# Design review: an antibody Fv against a bacterial N-acetyltransferase

Target, a bacterial N-acetyltransferase: MMYLETERLIVRSLQQSDELPFIEMASDGSLTEIYGDCGECHKWMGRFISEAMELEALNNPRNEYLAFAIEEKVSHAVVGSVGSSFYEDFDEVGVTYFIGAKYRGNGYAAEALLSFVNYLCTTYDIAKLVATANVHNIASCKTLEQADFVLVETKMYQDLYDECEGMSNIYIRKK

Starting Fv, numbered sequentially along each chain: VH: EVQLQESGPSLVKPSQTLSLTCSVTGVDIRGDRLNWIRKFPGNKFEYMGYIAFFRNRHYNPSLKSRISFTRDTSKNQFYLKLNSVTTEDTATYYCAIDFVYIWGAGTTVTVSS VL: DVVMTQSPVSLPVSLGDQASISCRSSQSLVYTNGDNYLHWFLQKPGQSPKLLIYKASNRASGVPDRFSGSGSGTDFTFKISRVEAEDLGVYFCFQSYSPPVTFGGGTKLEIK

In silico complex, binder last:
Amino acid sequence: MMYLETERLIVRSLQQSDELPFIEMASDGSLTEIYGDCGECHKWMGRFISEAMELEALNNPRNEYLAFAIEEKVSHAVVGSVGSSFYEDFDEVGVTYFIGAKYRGNGYAAEALLSFVNYLCTTYDIAKLVATANVHNIASCKTLEQADFVLVETKMYQDLYDECEGMSNIYIRKK
Amino acid sequence: EVQLQESGPSLVKPSQTLSLTCSVTGVDIRGDRLNWIRKFPGNKFEYMGYIAFFRNRHYNPSLKSRISFTRDTSKNQFYLKLNSVTTEDTATYYCAIDFVYIWGAGTTVTVSS
Amino acid sequence: DVVMTQSPVSLPVSLGDQASISCRSSQSLVYTNGDNYLHWFLQKPGQSPKLLIYKASNRASGVPDRFSGSGSGTDFTFKISRVEAEDLGVYFCFQSYSPPVTFGGGTKLEIK
Repeated sequence: MMYLETERLIVRSLQQSDELPFIEMASDGSLTEIYGDCGECHKWMGRFISEAMELEALNNPRNEYLAFAIEEKVSHAVVGSVGSSFYEDFDEVGVTYFIGAKYRGNGYAAEALLSFVNYLCTTYDIAKLVATANVHNIASCKTLEQADFVLVETKMYQDLYDECEGMSNIYIRKK
Repeated sequence: EVQLQESGPSLVKPSQTLSLTCSVTGVDIRGDRLNWIRKFPGNKFEYMGYIAFFRNRHYNPSLKSRISFTRDTSKNQFYLKLNSVTTEDTATYYCAIDFVYIWGAGTTVTVSS
Repeated sequence: DVVMTQSPVSLPVSLGDQASISCRSSQSLVYTNGDNYLHWFLQKPGQSPKLLIYKASNRASGVPDRFSGSGSGTDFTFKISRVEAEDLGVYFCFQSYSPPVTFGGGTKLEIK
């Protein structure tokens, strides 16, 4: 069971009731870099959450992806997600995150990501993490830099759920 | 009903790239791990790897230098690319979802001059 | 990689017989929650593999109750209580506990 506490946030295990807030956050189209086209995300979000819960139980981030909810302490609102996956292209564990559009601009992504990367590195003895962001996604690039990721390369790359390659920044964070 | 169908060339020359497509009906592939498996002559199966959410790609170490997986959710398809093939890559190639519980019928690929 | 050893290689039977197939793994496949990540499928010529048993003992949807699986850890058994003509083909075990997924060598169920 995941439970990380920050100043304002809780990073916690997904639960099936997170389906509705995740659908809501995805439905405005702002999460296409994370999930791809979300026009009918109600058709697959429930299965994704069930799979993420099973993969958390397997607890093997060097093989399986992990995904968690970010919750505000005071309101208990689900405001985003943070997770990891194995990036075969880099032979490293990588991180993925988002904050729902109506909760952006509060520094939540960097706050949750910093706590989560410390957890990953400590819990699984991971010395190095990778992250990627499209060069035009200025907010994600800033979030990574605020979480102590260092830009090491910019190249054409087919990122996350991309249908084709785009110019991406490649980041590394050492333990 | 969930159905998977592999498609691609039946003959590939050594040193070329093998490209295969898995077309899926009955379920949206985004909610699943998407797998490739091959069967050599003599009933020997080899798990090739998977692609899942969050760029989660895992390749069999024996293939890691030559293989890549991609997907296109707008077509509900996922893809295998295997570079620099040799005659030892002659096999029947299968895609699978719901982990490896649901399989396609397979497509036979011969690597020959 | 986890080595899966399946026996026999060929199993001649008469229709109506019991059939029993063994699968042995080079390491334990039991997870901390008690589940065994050992599975069985059937492949007939020209057909897609068909899952029969998952997690050692659970029948997949639509699989007749004459099929059963048992075992734990490293030793697993698949049984058919009364073989029918539609059951002929090659049976495989595979493990999903430790990457990469690995497969047994197969058991051909055929008429005596």

All structures and binding outcomes described here were predicted by computation, not measured.

## CDR-L1 and CDR-H1 along the target helix

With light-chain Y37->R, the first design was predicted to bind about as well as the starting Fv. The tyrosine, in CDR-L1, had only grazed target E54 and L58, whereas the arginine formed a salt bridge with E54. Pairing opposite charges brought no clear benefit here, perhaps because both partners had to give up some contact with water. The starting Fv remained the template, the best design so far and the basis for the next change.

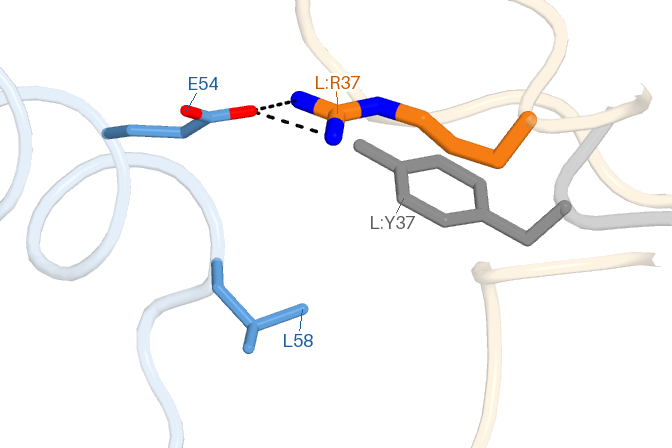
Light-chain Y37->R beside target E54 and L58, with the old side chain in gray, the new one in orange and target residues in blue. Each close-up shows one of several predicted models, with close polar atoms joined by dashes; the text follows the consensus of the predictions, so the two can differ.

Heavy-chain D32->S gave a far better predicted binder. This CDR-H1 aspartate had made a salt bridge with target R47, while the serine only brushed R47 and E51. The bridge was evidently dispensable, and a small neutral side chain may have suited a spot so close to the negative charge of E51. Elsewhere, heavy-chain D72 no longer lay near the like charge of target E163, which may also have helped. This design became the template.

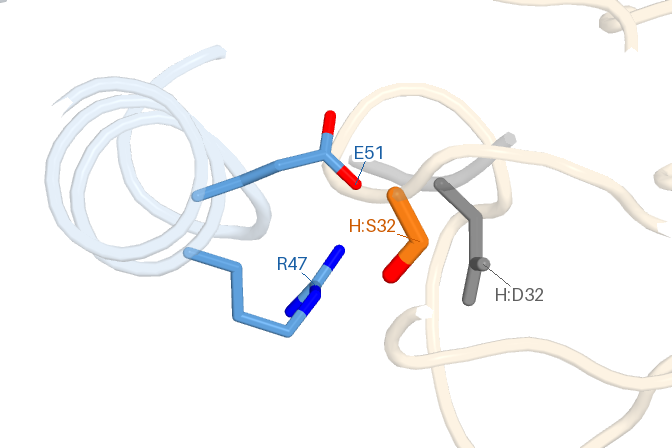
Heavy-chain D32->S with target R47 and E51.

Predicted affinity was far lower for heavy-chain R30->F + G31->A, both in CDR-H1. The arginine had rested against target W44 and hydrogen-bonded to the backbone of D37. Phenylalanine lay against Y35 and W44 but could not supply that bond. The alanine pressed on target W44 and F48, where glycine had made only light contact, and heavy-chain D72 again approached target E163. The extra nonpolar contact did not pay off, although the loss could not be assigned to either change alone.

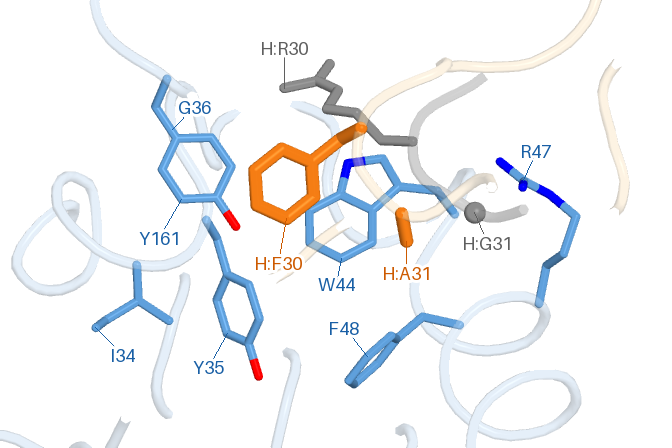
Heavy-chain R30->F + G31->A among target Y35, W44, R47 and F48.

The design carrying heavy-chain D28->P + R57->S was predicted to bind more weakly than the template. In CDR-H1, proline kept the aspartate's contact with target W44 and its backbone hydrogen bond to R47, and also reached K43. In CDR-H2, the arginine had skimmed target F86, E88 and D162, and serine retained only a faint touch on E88. Heavy-chain R30 traded its bond to the target D37 backbone for other partners, including I34 and E163, while heavy-chain V27 left target R47. Proline restricts the backbone, so it may have shifted its neighbors in the loop.

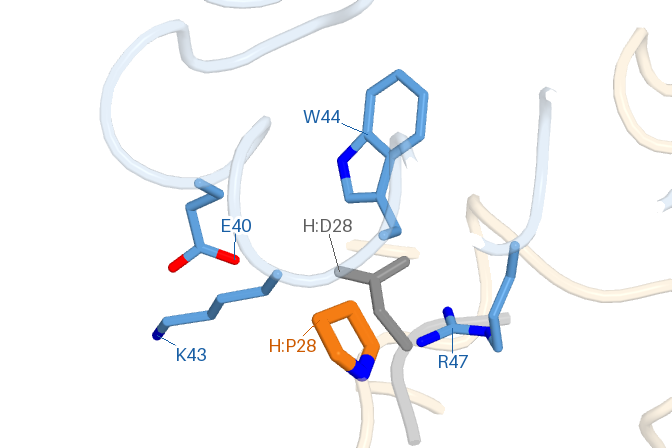
Heavy-chain D28->P near target K43, W44 and R47.

Heavy-chain G31->L + light-chain Y31->F produced a much poorer predicted binder. Leucine filled in against target W44, R47 and F48, which the glycine had scarcely reached. In CDR-L1, the tyrosine had lain against target A57 and N59, but phenylalanine, lacking the hydroxyl, held no consistent contact. Heavy-chain V27 also lost target R47, and heavy-chain R33 lost its backbone hydrogen bond to target E51. Crowding at CDR-H1, the missing light-chain contact, or both could have been responsible.

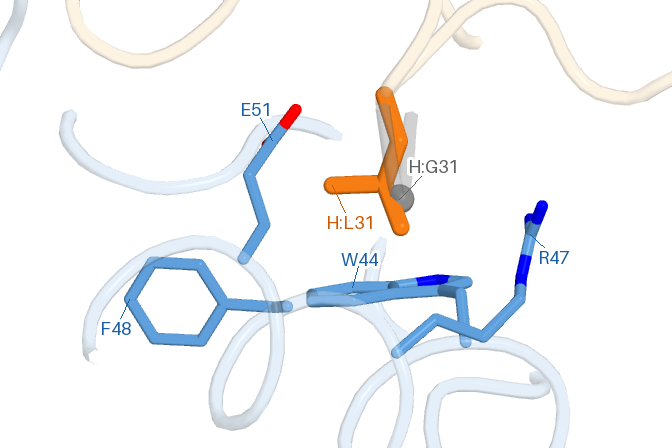
Heavy-chain G31->L against target W44, R47, F48 and E51.

## CDR-H2 and the aromatic patch beside CDR-H1

Heavy-chain G31->A + F53->N left predicted affinity essentially unchanged, and the template was retained. The CDR-H2 phenylalanine had nestled among target Y35, W44 and F48, whereas the smaller, polar asparagine touched Y65. The alanine leaned on target R47. Heavy-chain R33 gained a salt bridge with target E51 and heavy-chain R30 a bond to the target Y35 backbone, which may have offset the lost aromatic contacts. Alanine at position 31 was therefore tolerable in at least this combination, possibly because shrinking residue 53 made room.

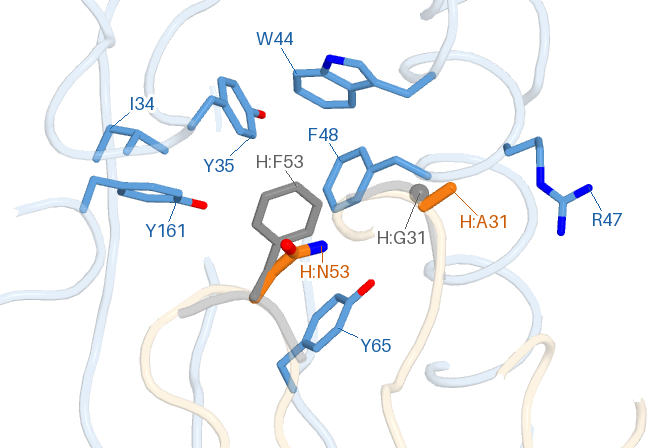
Heavy-chain G31->A + F53->N with target Y35, W44, R47, F48 and Y65.

Two CDR-H2 changes, heavy-chain A52->G + R57->S, made the next design far inferior by the score. The alanine's methyl group had sat against target Y65, and glycine offered no lasting contact in its place. Serine again barely reached target E88. Nearby, heavy-chain F54 lost its contacts with target I34 and T96 and its backbone hydrogen bond to S85. A more flexible loop may have seated F54 less well, but glycine was never tested without the serine.

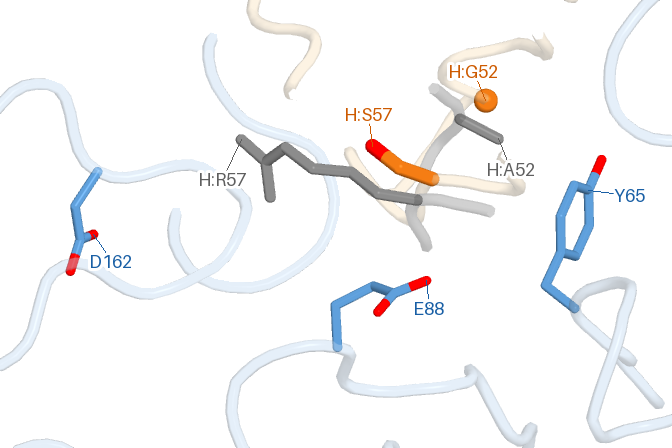
Heavy-chain A52->G + R57->S near target Y65, E88 and D162.

For heavy-chain D28->P + R57->L, predicted affinity was lower than the template's. Leucine made firmer contact with target E88 than the arginine had, though it could not complement the charge. Proline again lay against target K43 and W44, this time without the backbone bond to R47. Heavy-chain R30 moved onto target Y35 and G36 and let go of the D37 backbone. Both proline designs lost that bond, which suggested a disturbed CDR-H1, but both also removed heavy-chain R57.

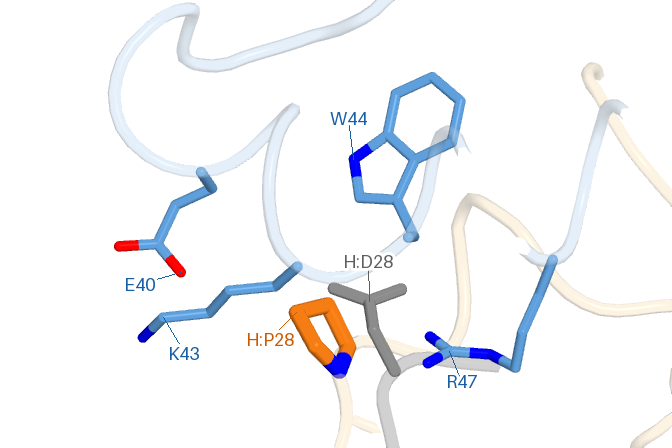
Heavy-chain D28->P beside target K43, W44 and R47.

## CDR-L1 at the end of the helix

Light-chain Y31->D + Y37->R was predicted to bind far more tightly. The aspartate kept the tyrosine's contact with target A57 and gave up N59. The arginine preserved contact with target L58 and added a salt bridge to E54 and a hydrogen bond to its backbone. Light-chain T32 also settled against target A57, forming hydrogen bonds that included a backbone-to-backbone link.

A shorter residue at position 31 may have let the loop close onto the end of the helix, where backbone carbonyls are available as partners. Y37->R alone had been neutral, but on an earlier template, so the credit could not be divided. Both changes joined heavy-chain D32->S in the new template.

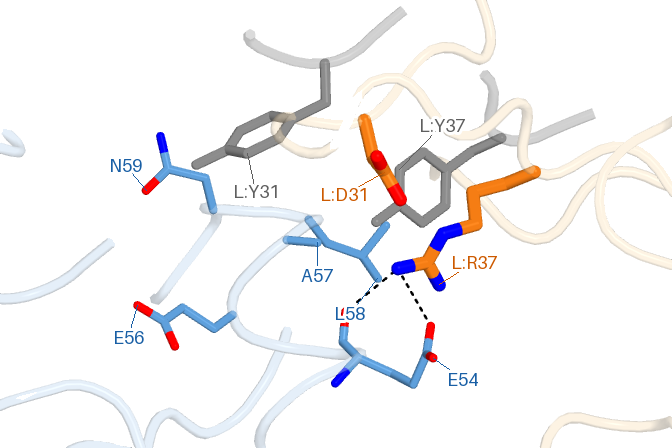
Light-chain Y31->D + Y37->R along target E54, A57, L58 and N59.

## The heavy-chain arginines and the loop around target N63

Heavy-chain R33->H + R55->V was predicted to bind worse than this template. In CDR-H1, histidine replaced the arginine's salt bridge to target E64 with hydrogen bonds to E51 and E64, and fitted against L55 and Y65. In CDR-H2, R55 had stretched along target Y87, Y157, D159 and L160, with a salt bridge to D89 and hydrogen bonds to Y157 and the Q158 backbone. Valine kept only L160. Heavy-chain F54 also lost target S85 and T96. A short nonpolar side chain seemed a poor match for this acidic region, although the histidine may have shared in the cost.

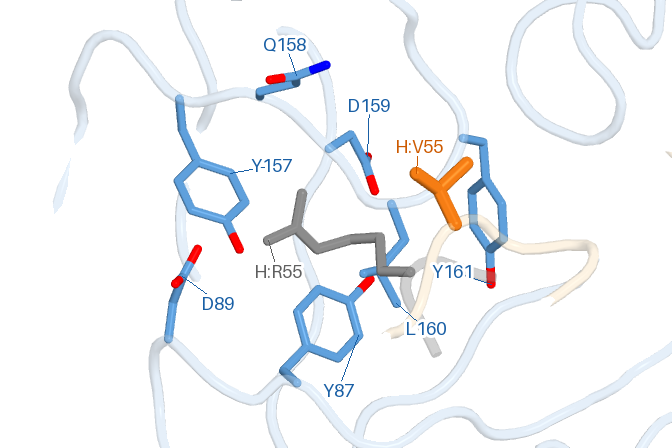
Heavy-chain R55->V with target Y87, D89, Y157, Q158, D159 and L160.

Light-chain P99->R, in CDR-L3, yielded a poorer predicted binder. The proline had rested on target N63, and arginine kept that contact while adding a hydrogen bond to the N63 backbone. However, heavy-chain Y50 lost its own bond to that backbone, and heavy-chain A52 and F54 lost their holds on target Y65 and S85, respectively. The long side chain appeared to have competed for an occupied partner and unsettled CDR-H2.

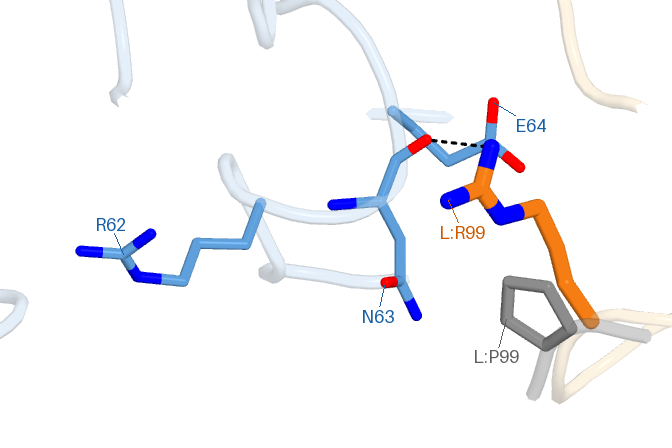
Light-chain P99->R next to target R62, N63 and E64.

## The CDR-H1 and CDR-L1 loops

With heavy-chain I29->D, predicted affinity was lower. The isoleucine had made no persistent target contact, and the aspartate only grazed target R47, without a salt bridge. Heavy-chain V27 came away from that arginine, and heavy-chain F54 from target S85 and T96. A hydrophobic residue at this point in CDR-H1 commonly faces inward and supports the loop, so a charge there may have altered its shape.

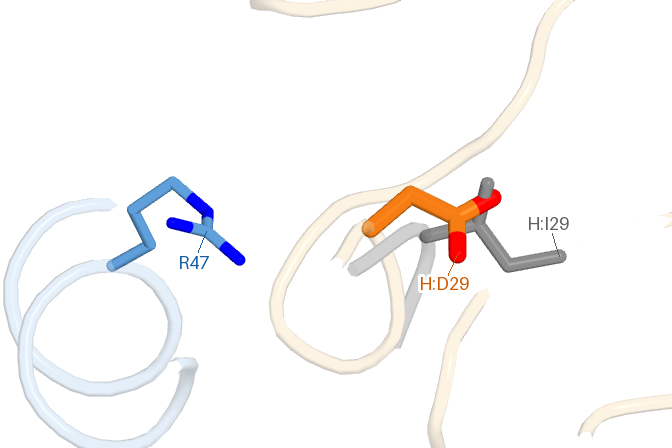
Heavy-chain I29->D near target R47.

Heavy-chain R30->V was inferior by the score. Valine maintained the contact with target W44 but could not donate the arginine's hydrogen bond to the D37 backbone. This single change suggested that the arginine's reach and polar tip mattered, in keeping with the earlier design that placed phenylalanine here.

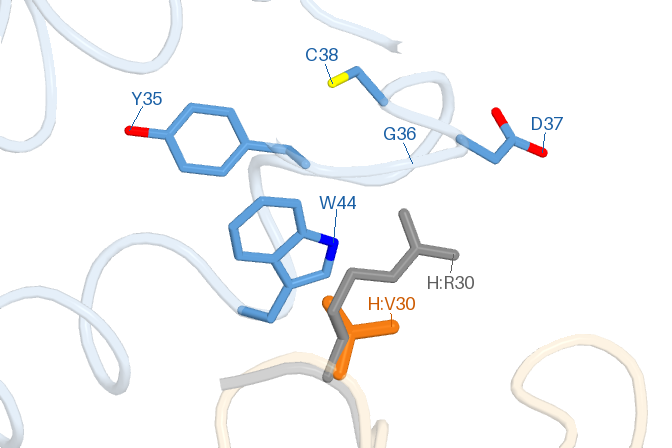
Heavy-chain R30->V with target Y35, D37 and W44.

The light-chain N33->K design was predicted to bind about as tightly as the template and was not adopted. Both side chains touched target A57 from CDR-L1, and lysine added a hydrogen bond to the M53 backbone. Such a bond from a flexible, probably exposed side chain may have been worth little more than a bond to water.

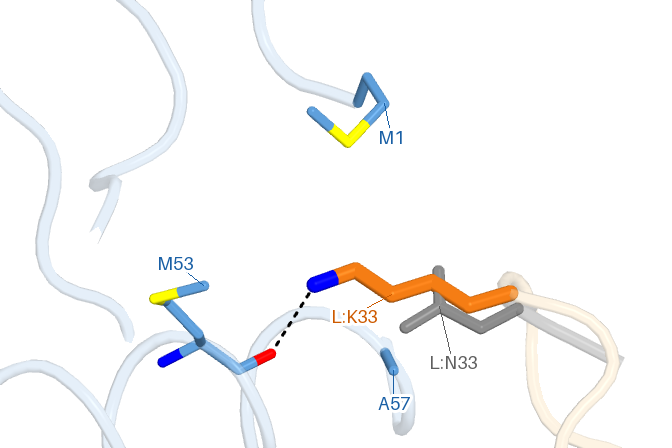
Light-chain N33->K beside target M53 and A57.

Heavy-chain G31->R was predicted to bind far more weakly. Where glycine had lightly touched target W44, R47, F48 and E51, arginine lay against Y35 and W44, bonded to the Y35 backbone and used its own backbone to bond to R47. Its neighbors lost out: heavy-chain V27, D28 and R30 were parted from target R47, W44 and D37, respectively. Together with the leucine and alanine designs, this pointed to little spare room at position 31.

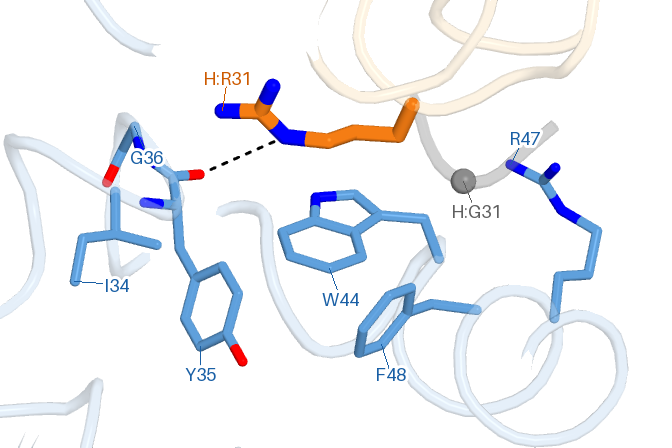
Heavy-chain G31->R among target Y35, W44, R47 and F48.

Light-chain D31->R gave a far poorer predicted binder. The aspartate had sat against target A57, while the arginine contacted L58 instead. Light-chain T32 lost its hydrogen bonds to the target A57 backbone, and heavy-chain F99 lost contact with target E51. The longer, oppositely charged side chain apparently disrupted the seating of CDR-L1, though size and charge could not be separated.

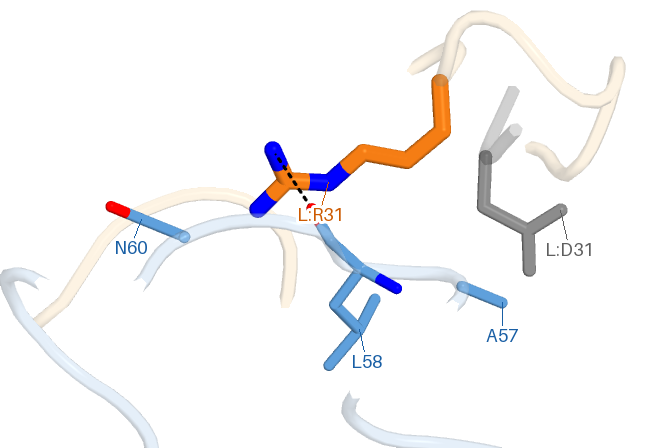
Light-chain D31->R near target A57, L58 and N60.

## The overall interface

The best design carried heavy-chain D32->S and light-chain Y31->D + Y37->R. It was predicted to bind far better than the starting Fv, with a confidently modelled interface.

Final Fv: VH: EVQLQESGPSLVKPSQTLSLTCSVTGVDIRGSRLNWIRKFPGNKFEYMGYIAFFRNRHYNPSLKSRISFTRDTSKNQFYLKLNSVTTEDTATYYCAIDFVYIWGAGTTVTVSS VL: DVVMTQSPVSLPVSLGDQASISCRSSQSLVDTNGDNRLHWFLQKPGQSPKLLIYKASNRASGVPDRFSGSGSGTDFTFKISRVEAEDLGVYFCFQSYSPPVTFGGGTKLEIK

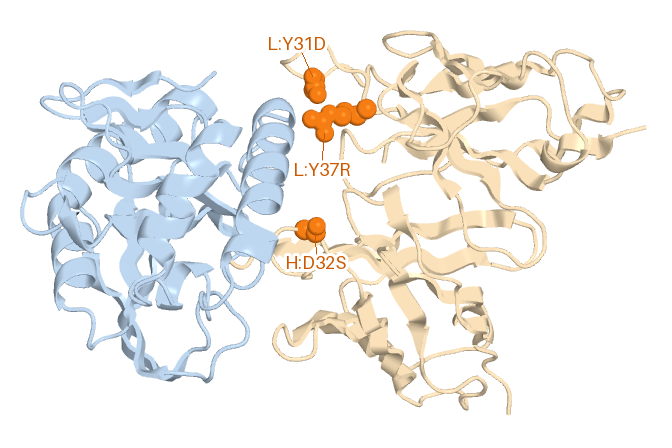
The final complex, with the target in pale blue, the binder in pale orange and side chains that differ from the start as orange spheres.

Along the target helix, the predictions favored small residues at heavy-chain positions 31 and 32: glycine facing W44 and F48, and neutral serine near R47 and E51. They also favored a hydrophobic residue at heavy-chain 29 and a long hydrogen-bond donor at heavy-chain 30, reaching the target D37 backbone. At the helix end, the preferred combination was a short aspartate at light-chain 31 and an arginine at light-chain 37 paired with target E54, with light-chain T32 bonded to the target A57 backbone.

CDR-H2 carried much of the remaining interface. Heavy-chain A52, F53 and F54 covered the target's aromatic patch around Y35, F48 and Y65, with F53 replaceable in one combination. Heavy-chain R55 and R33 supplied positive charges for target D89 and E64, and light-chain P99 left the target N63 backbone available to heavy-chain Y50.

The predictions disfavored bulk at heavy-chain 31, aspartate at heavy-chain 29, nonpolar replacements at heavy-chain 30, and arginine at light-chain 31 or 99. Proline at heavy-chain 28, glycine at heavy-chain 52, and losing heavy-chain R33, R55 or R57 also warranted caution, though these were tested only in pairs. A new contact offered little predicted benefit when it displaced those made by neighboring residues.